User: The target is bacterial 6,7-dimethyl-8-ribityllumazine synthase, an enzyme of riboflavin biosynthesis.

Its sequence: MPKFIEGNLDAKGLTFGIVVSRFNSFICERLLEGAIDALVRHGANETDITVARIPGAFEIPLAAKTMAASQKFDAVICLGAVIRGSTPHFEYVSSEVSKGVASVSLESGLPIAFGVLTTDTIEQAVERAGTKAGNKGFEAAVTAIETVNVIKAMK

The starting minibinder: GVNSQKDFIDAAIELVKSYPKASKEKRDKAYEIFQEYFDRVLFGGKDVNEQYQKARKKVIELLEQ

This is the structural model for those sequences.
């Protein structure tokens, strides 16, 4: 039987940076609410959560890099919404954001969870910014917790 | 009334969903209107209930066309 290394979902004592886009604020504020809810439900202290609001999804990779370089956080959670009908250069922005965030995580060695919606309509994004598990921000926060804990267990 | 940013968003979504026969384009436009007024609260310091009521009036006019 192989040895399994697993991360629990306990956020007690962990610190989190959240990067959230101001553009598509109606959606992004729900993603932010969901992420904070997930962290707190899993044991994080609200005073150990730092939120940076940035202009748009395109700025997410630089902001994530800045948080990672600060060495203040156990993980970073990136939140945004890229909506084809309302985001200029939709394909360009969505591709650069996802690639940039992945690059920052690998370069820094820091867990960075990706909670950026890519949808064709605002209504589709509203459906993905629901409650609890129906909220992409909530899911990204849970992913961040598990990733921190599994990486710690690997070391 | 609407007493918080969360109440604004929840009430806005509930209102748009109460018009399921409206076209998808109109429902997306309704969300755009709510977002414009929400930005006045979030970034402009405006009163949350006042801005919700203004947005709601415009959205109802749109969805009932």
């Amino acid at each position: 039987m192989p040895k399994f290394i697993e991360g629990n979902l306990d956020a007690k004592g962990l610190t989190f940076g959240i990067v959230v886009s101001r553009f598509n604020s109606f959606i992004c504020e729900r993603l932010l609410e969901g992420a904070i809810d997930a962290l707190v439900r899993h044991g994080a202290n609200e005073t150990d959560i730092t939120v940076a609001r940035i202009p748009g999804a395109f700025e997410i990779p630089l902001a994530a890099k800045t948080m990672a370089a600060s060495q203040k956080f156990d993980a970073v959670i990136c939140l945004g919404a890229v909506i084809r009908g309302s985001t200029p250069h939709f394909e360009y922005v969505s591709s650069e954001v996802s690639k940039g965030v992945a690059s920052v995580s690998l370069e820094s060695g820091l867990p960075i969870a990706f909670g950026v919606l890519t949808t064709d309509t605002i209504e589709q994004a509203v459906e993905r910014a629901g409650t609890k598990a129906g909220n992409k921000g909530f899911e990204a926060a849970v992913t961040a917790i598990e990733t921190v804990n599994v990486i710690k267990a690997m070391k | 009334g609407v007493n918080s940013q969360k109440d604004f968003i929840d009430a806005a979504i509930e209102l748009v969903k109460s018009y399921p026969k409206a076209s998808k384009e109109k429902r997306d436009k309704a969300y755009e209107i709510f977002q414009e007024y929400f930005d006045r609260v979030l970034f402009g310091g405006k009163d949350v209930n006042e801005q919700y009521q203004k947005a709601r009036k415009k959205v109802i006019e749109l969805l009932e066309q």

Where do they meet?

Expert: Two binder helices lie against a target site comprising helical residues S25, F26, E29, R30, E33, I122, E123 and V126, and loop residues R22, N24 and T121. All structures and binding changes here are computed, not observed.

User: Binder Q35, in helix 2, touches target N24 and F26 and hydrogen-bonds to the S25 and F26 backbone. Would Q35E be preferred over the start?

Expert: No, neither is predicted to bind better, so Q35 stays. Glutamate keeps those contacts and also bonds to the target's N24 backbone. Its similar shape probably lets it do the same job.

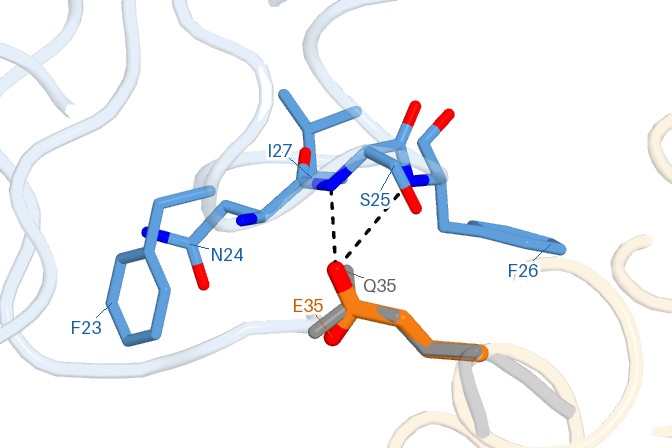
Q35E beside target N24, S25 and F26, with the old side chain gray, the new one orange and target residues blue. Here and below, any dashes link polar atoms that lie close in one sampled model; the text follows the consensus of the predictions, so the two can differ.

User: Binder F8, in helix 1, rests against target F26. Does F8D weaken the interaction?

Expert: Yes, predicted binding falls sharply. Aspartate makes no lasting target contact, and a small charged group is probably a poor partner for an aromatic ring.

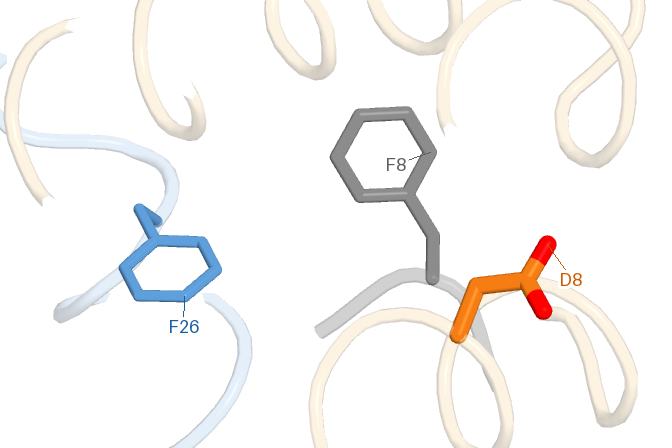
F8D near target F26.

User: Binder K17 pairs with target E127, Q35 bonds to the target backbone, and F38 touches target S25, F26 and E29. True or false: K17Y+Q35K+F38Y would outperform the current lead.

Expert: False, it is predicted to underperform. Y17 trades the salt bridge for contacts with target T131 and K132, K35 loses the backbone bonds, and Y38 leaves E29. Any of these could contribute.

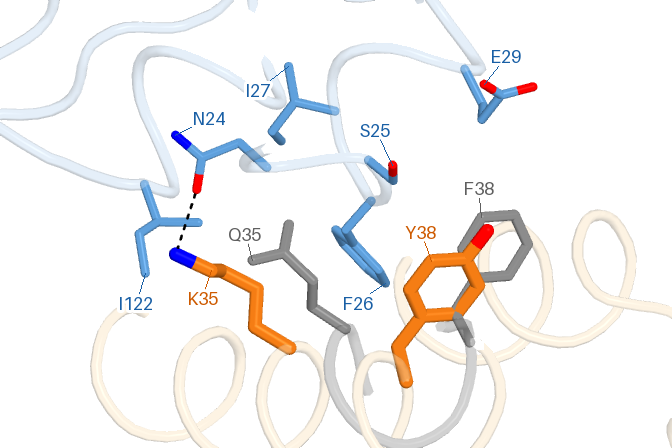
Q35K+F38Y near target N24, S25, F26 and E29.

User: Binder D28, in helix 2, touches target T121 and I122 and bonds to the I122 and E123 backbone, close to E123's negative charge. Would D28L be preferred?

Expert: No, the current lead is predicted to bind better. Leucine removes the like charge but touches only I122, apparently too little to replace the lost bonds and T121 contact.

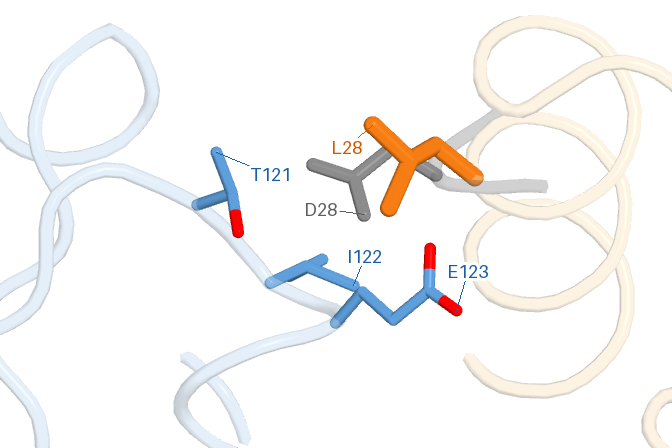
D28L beside target T121, I122 and E123.

User: Does Q35N, shortening the binder amide that bonds to the target's S25 and F26 backbone, weaken the interaction?

Expert: No, the modelled interaction tightens, making this the current lead. Asparagine keeps the same contacts, while binder R27 settles against target E123 and binder F43 reaches target R53. The shorter side chain may let helix 2 sit closer.

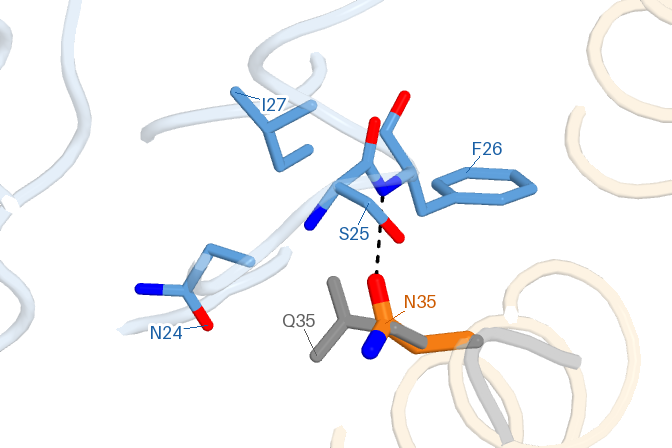
Q35N beside target N24, S25 and F26.

User: Binder D28 bonds to the target backbone, F38 touches target S25, F26 and E29, and L42 touches E29. True or false: D28I+F38H+L42I would outperform the current lead.

Expert: True, predicted binding improves, and all three swaps carry forward. H38 keeps phenylalanine's contacts and adds hydrogen bonds to target S25 and the F26 backbone. I28 gives up the backbone bonds and like charge but stays against target T121, while I42 has no stable contact. The new bonds may help, though this variant cannot apportion credit.

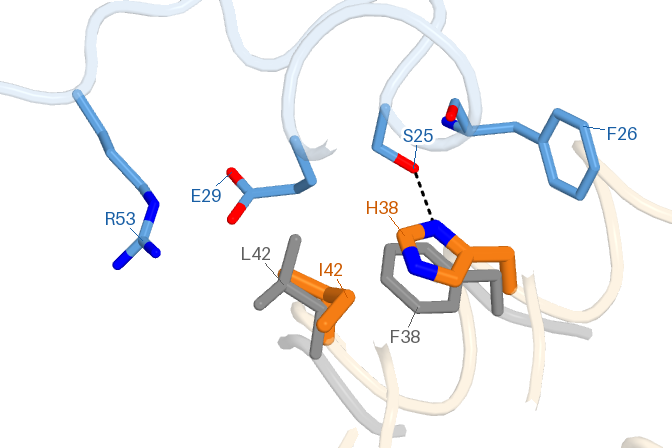
F38H+L42I near target S25, F26 and E29.

User: Binder Q5, in helix 1, only grazes target E29. Would Q5F be preferred?

Expert: No, the current lead is predicted to bind far better. Phenylalanine finds no steady partner. A greasy ring may suit this acidic edge poorly, but the contacts don't explain so large a drop.

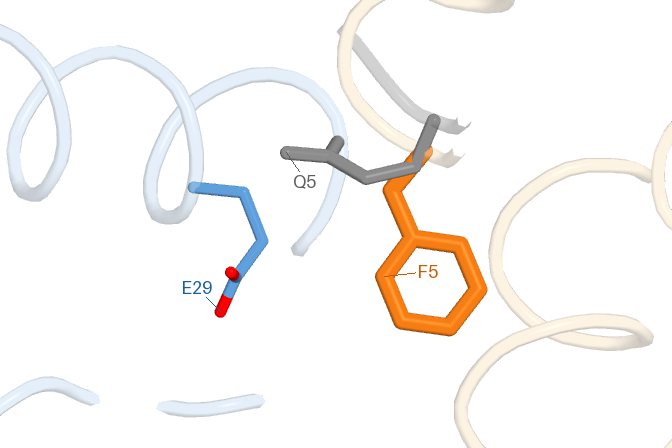
Q5F near target E29.

User: Binder F43, in helix 2, lies against target R22, S25 and R53. Does F43L weaken the interaction?

Expert: Yes, in the prediction it does. Leucine retains only R22, and binder H38 loses its backbone bond. Leucine probably covers less of this polar patch without offering hydrogen bonds in return.

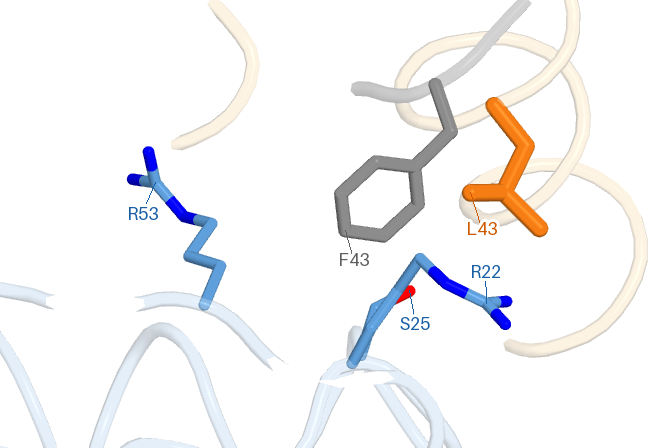
F43L near target R22, S25 and R53.

User: Binder I9, in helix 1, touches target F26. True or false: I9L would outperform the current lead.

Expert: False, it is expected to underperform badly. Leucine touches target F26 and R30, but binder I13 loses F26. Moving the branch point may disturb the fit around that ring.

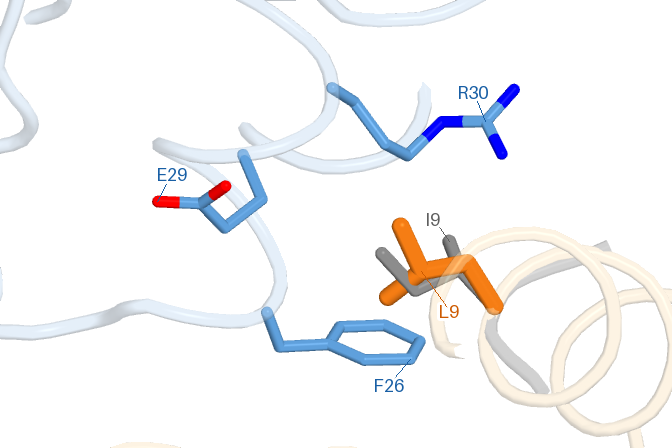
I9L beside target F26, E29 and R30.

User: Binder F8 touches target F26, R27 forms a salt bridge with target E123, and N35 bonds to the target's S25 and F26 backbone. Would F8N+R27A+N35L be preferred?

Expert: No, predicted binding is far worse, with no reliable placement of the binder. The swaps remove an aromatic ring, a positive charge and a bonding amide together, so their effects cannot be separated.

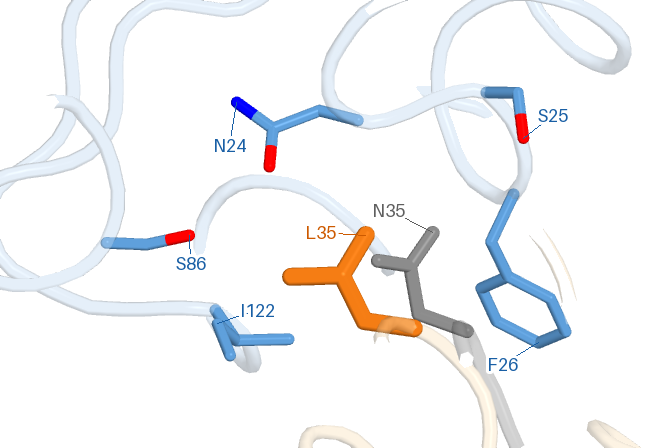
N35L with target N24, S25, F26 and I122.

User: Binder I28 sits against target T121. Does I28T weaken the interaction?

Expert: Yes, the predicted weakening is large. Threonine merely brushes target T121, I122 and E123, and binder H38 loses its backbone bond. Since leucine also missed T121, firm contact there may be what matters.

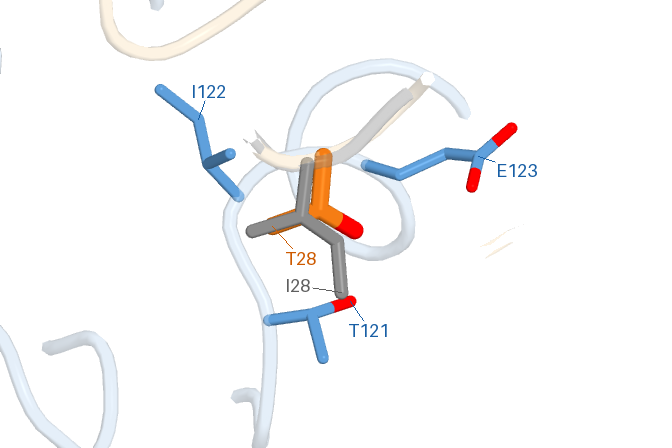
I28T near target T121, I122 and E123.

User: Binder F8 packs against target F26. True or false: F8H would outperform the current lead.

Expert: False, it is predicted to underperform. Histidine holds no steady contact, and binder Y31 also loses F26. A ring alone seems insufficient, as histidine is smaller and more polar.

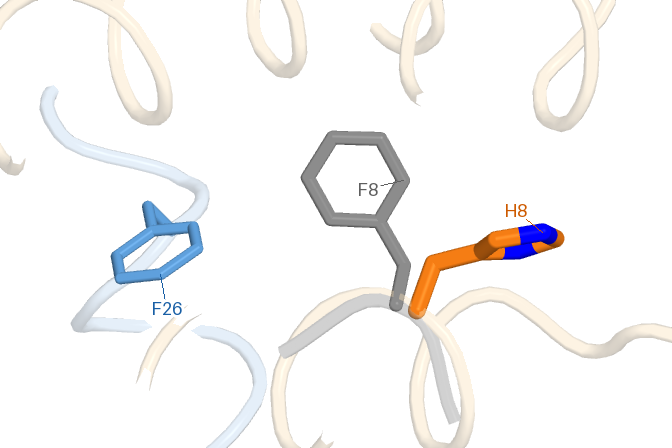
F8H near target F26.

User: Binder F43 covers target R22, S25 and R53. Would F43N be preferred?

Expert: Yes, it is predicted to bind better and becomes the current lead. Asparagine hydrogen-bonds to both the side chain and backbone of target R22. Binder N35 gains a bond to target N24, and binder I42 meets target S25 and E29. Unlike leucine, the amide seems to more than repay the lost ring with polar bonds.

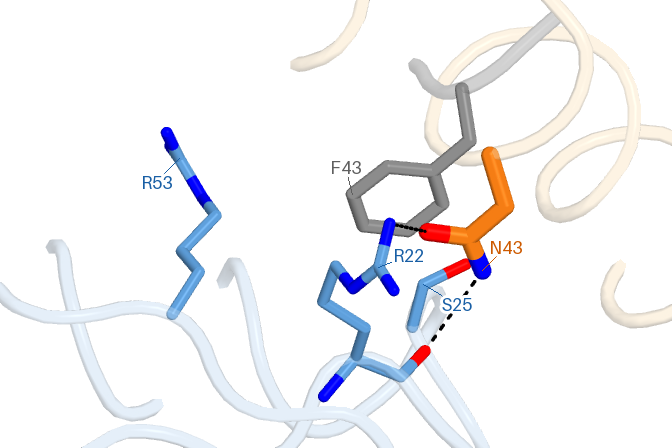
F43N near target R22, S25 and R53.

User: Binder H38 touches target S25, F26 and E29, bonding to S25 and the F26 backbone. Does H38F weaken the interaction?

Expert: Yes, modelled binding weakens. Phenylalanine touches the same residues but cannot make those bonds, and binder N35 loses its bond to target N24. This isolated reversal suggests histidine's polar ring is useful in itself.

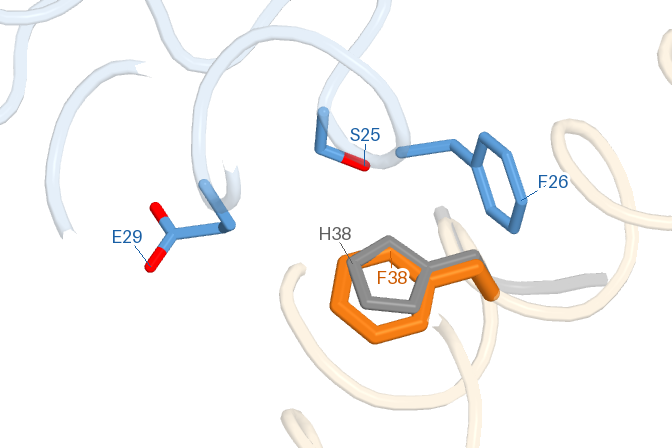
H38F beside target S25, F26 and E29.

User: Binder Q5 touches target E29, I13 touches target F26, R30 and V126, and F34 touches F26. True or false: Q5N+I13E+F34G would outperform the current lead.

Expert: False, it is predicted to fall far behind, and its position on the target becomes uncertain. Burying a charge and removing a ring beside F26 could both hurt, and glycine can destabilize helices, but no swap is isolated.

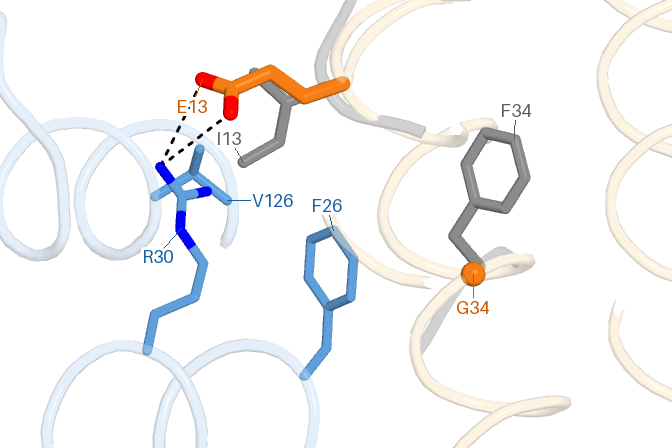
I13E+F34G with target F26, R30 and V126.

User: Binder Q5 lies against target E29. Would Q5E be preferred?

Expert: No, the current lead is expected to bind better. Glutamate keeps the contact but brings negative charges together, which probably repel.

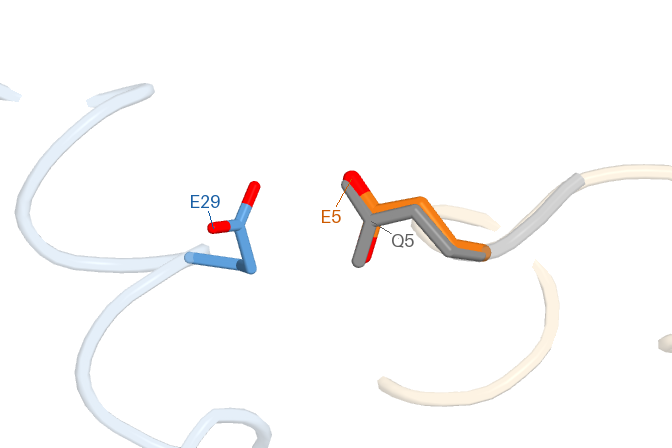
Q5E beside target E29.

User: Binder F8 contacts target F26. Does F8E weaken the interaction?

Expert: Yes, predicted binding drops steeply. Glutamate makes no stable contact, binder Y31 loses F26, and binder K6 loses its salt bridge to target E33. As with aspartate and histidine, losing the nonpolar ring seems to loosen the wider interface.

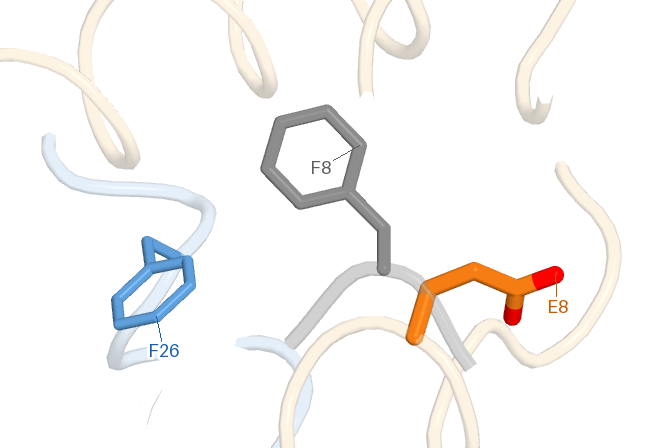
F8E near target F26.

User: Which design comes out best?

Expert: The one carrying D28I+Q35N+F38H+L42I+F43N, which has a confidently modelled interface and is predicted to bind far better than the start.

Its sequence: GVNSQKDFIDAAIELVKSYPKASKEKRIKAYEIFNEYHDRVINGGKDVNEQYQKARKKVIELLEQ

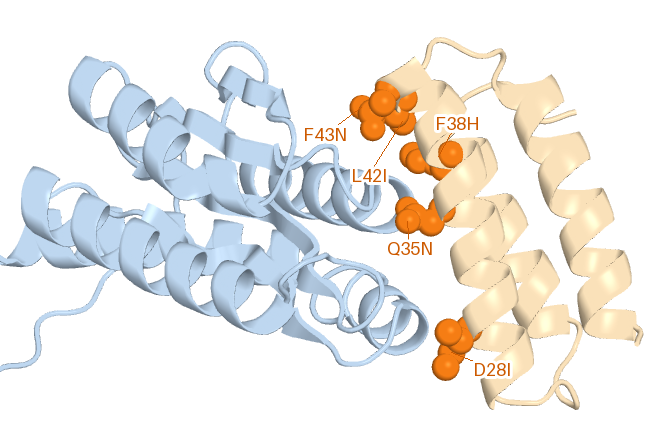
The whole final complex, with the target pale blue, the binder pale orange and side chains that differ from the start as orange spheres.

User: What does this target want from a binder?

Expert: The predictions favor a nonpolar pocket around target F26, built from binder F8, I9, A12, I13, Y31 and F34. Within it, single swaps support phenylalanine at 8 and isoleucine at 9.

Along the target's R22 to F26 stretch, they favor compact hydrogen-bonding side chains: binder N35, H38 and N43. Binder I28 against target T121 fares far better than threonine, though its advantage over aspartate is never isolated, nor is the effect of I42. Salt bridges join binder K6, D10 and R27 to target E33, R30 and E123 respectively, but none is tested alone.

The predictions argue against polar or charged replacements for binder F8, leucine at 9, 28 or 43, phenylalanine at 38, and either phenylalanine or glutamate in place of Q5 beside target E29.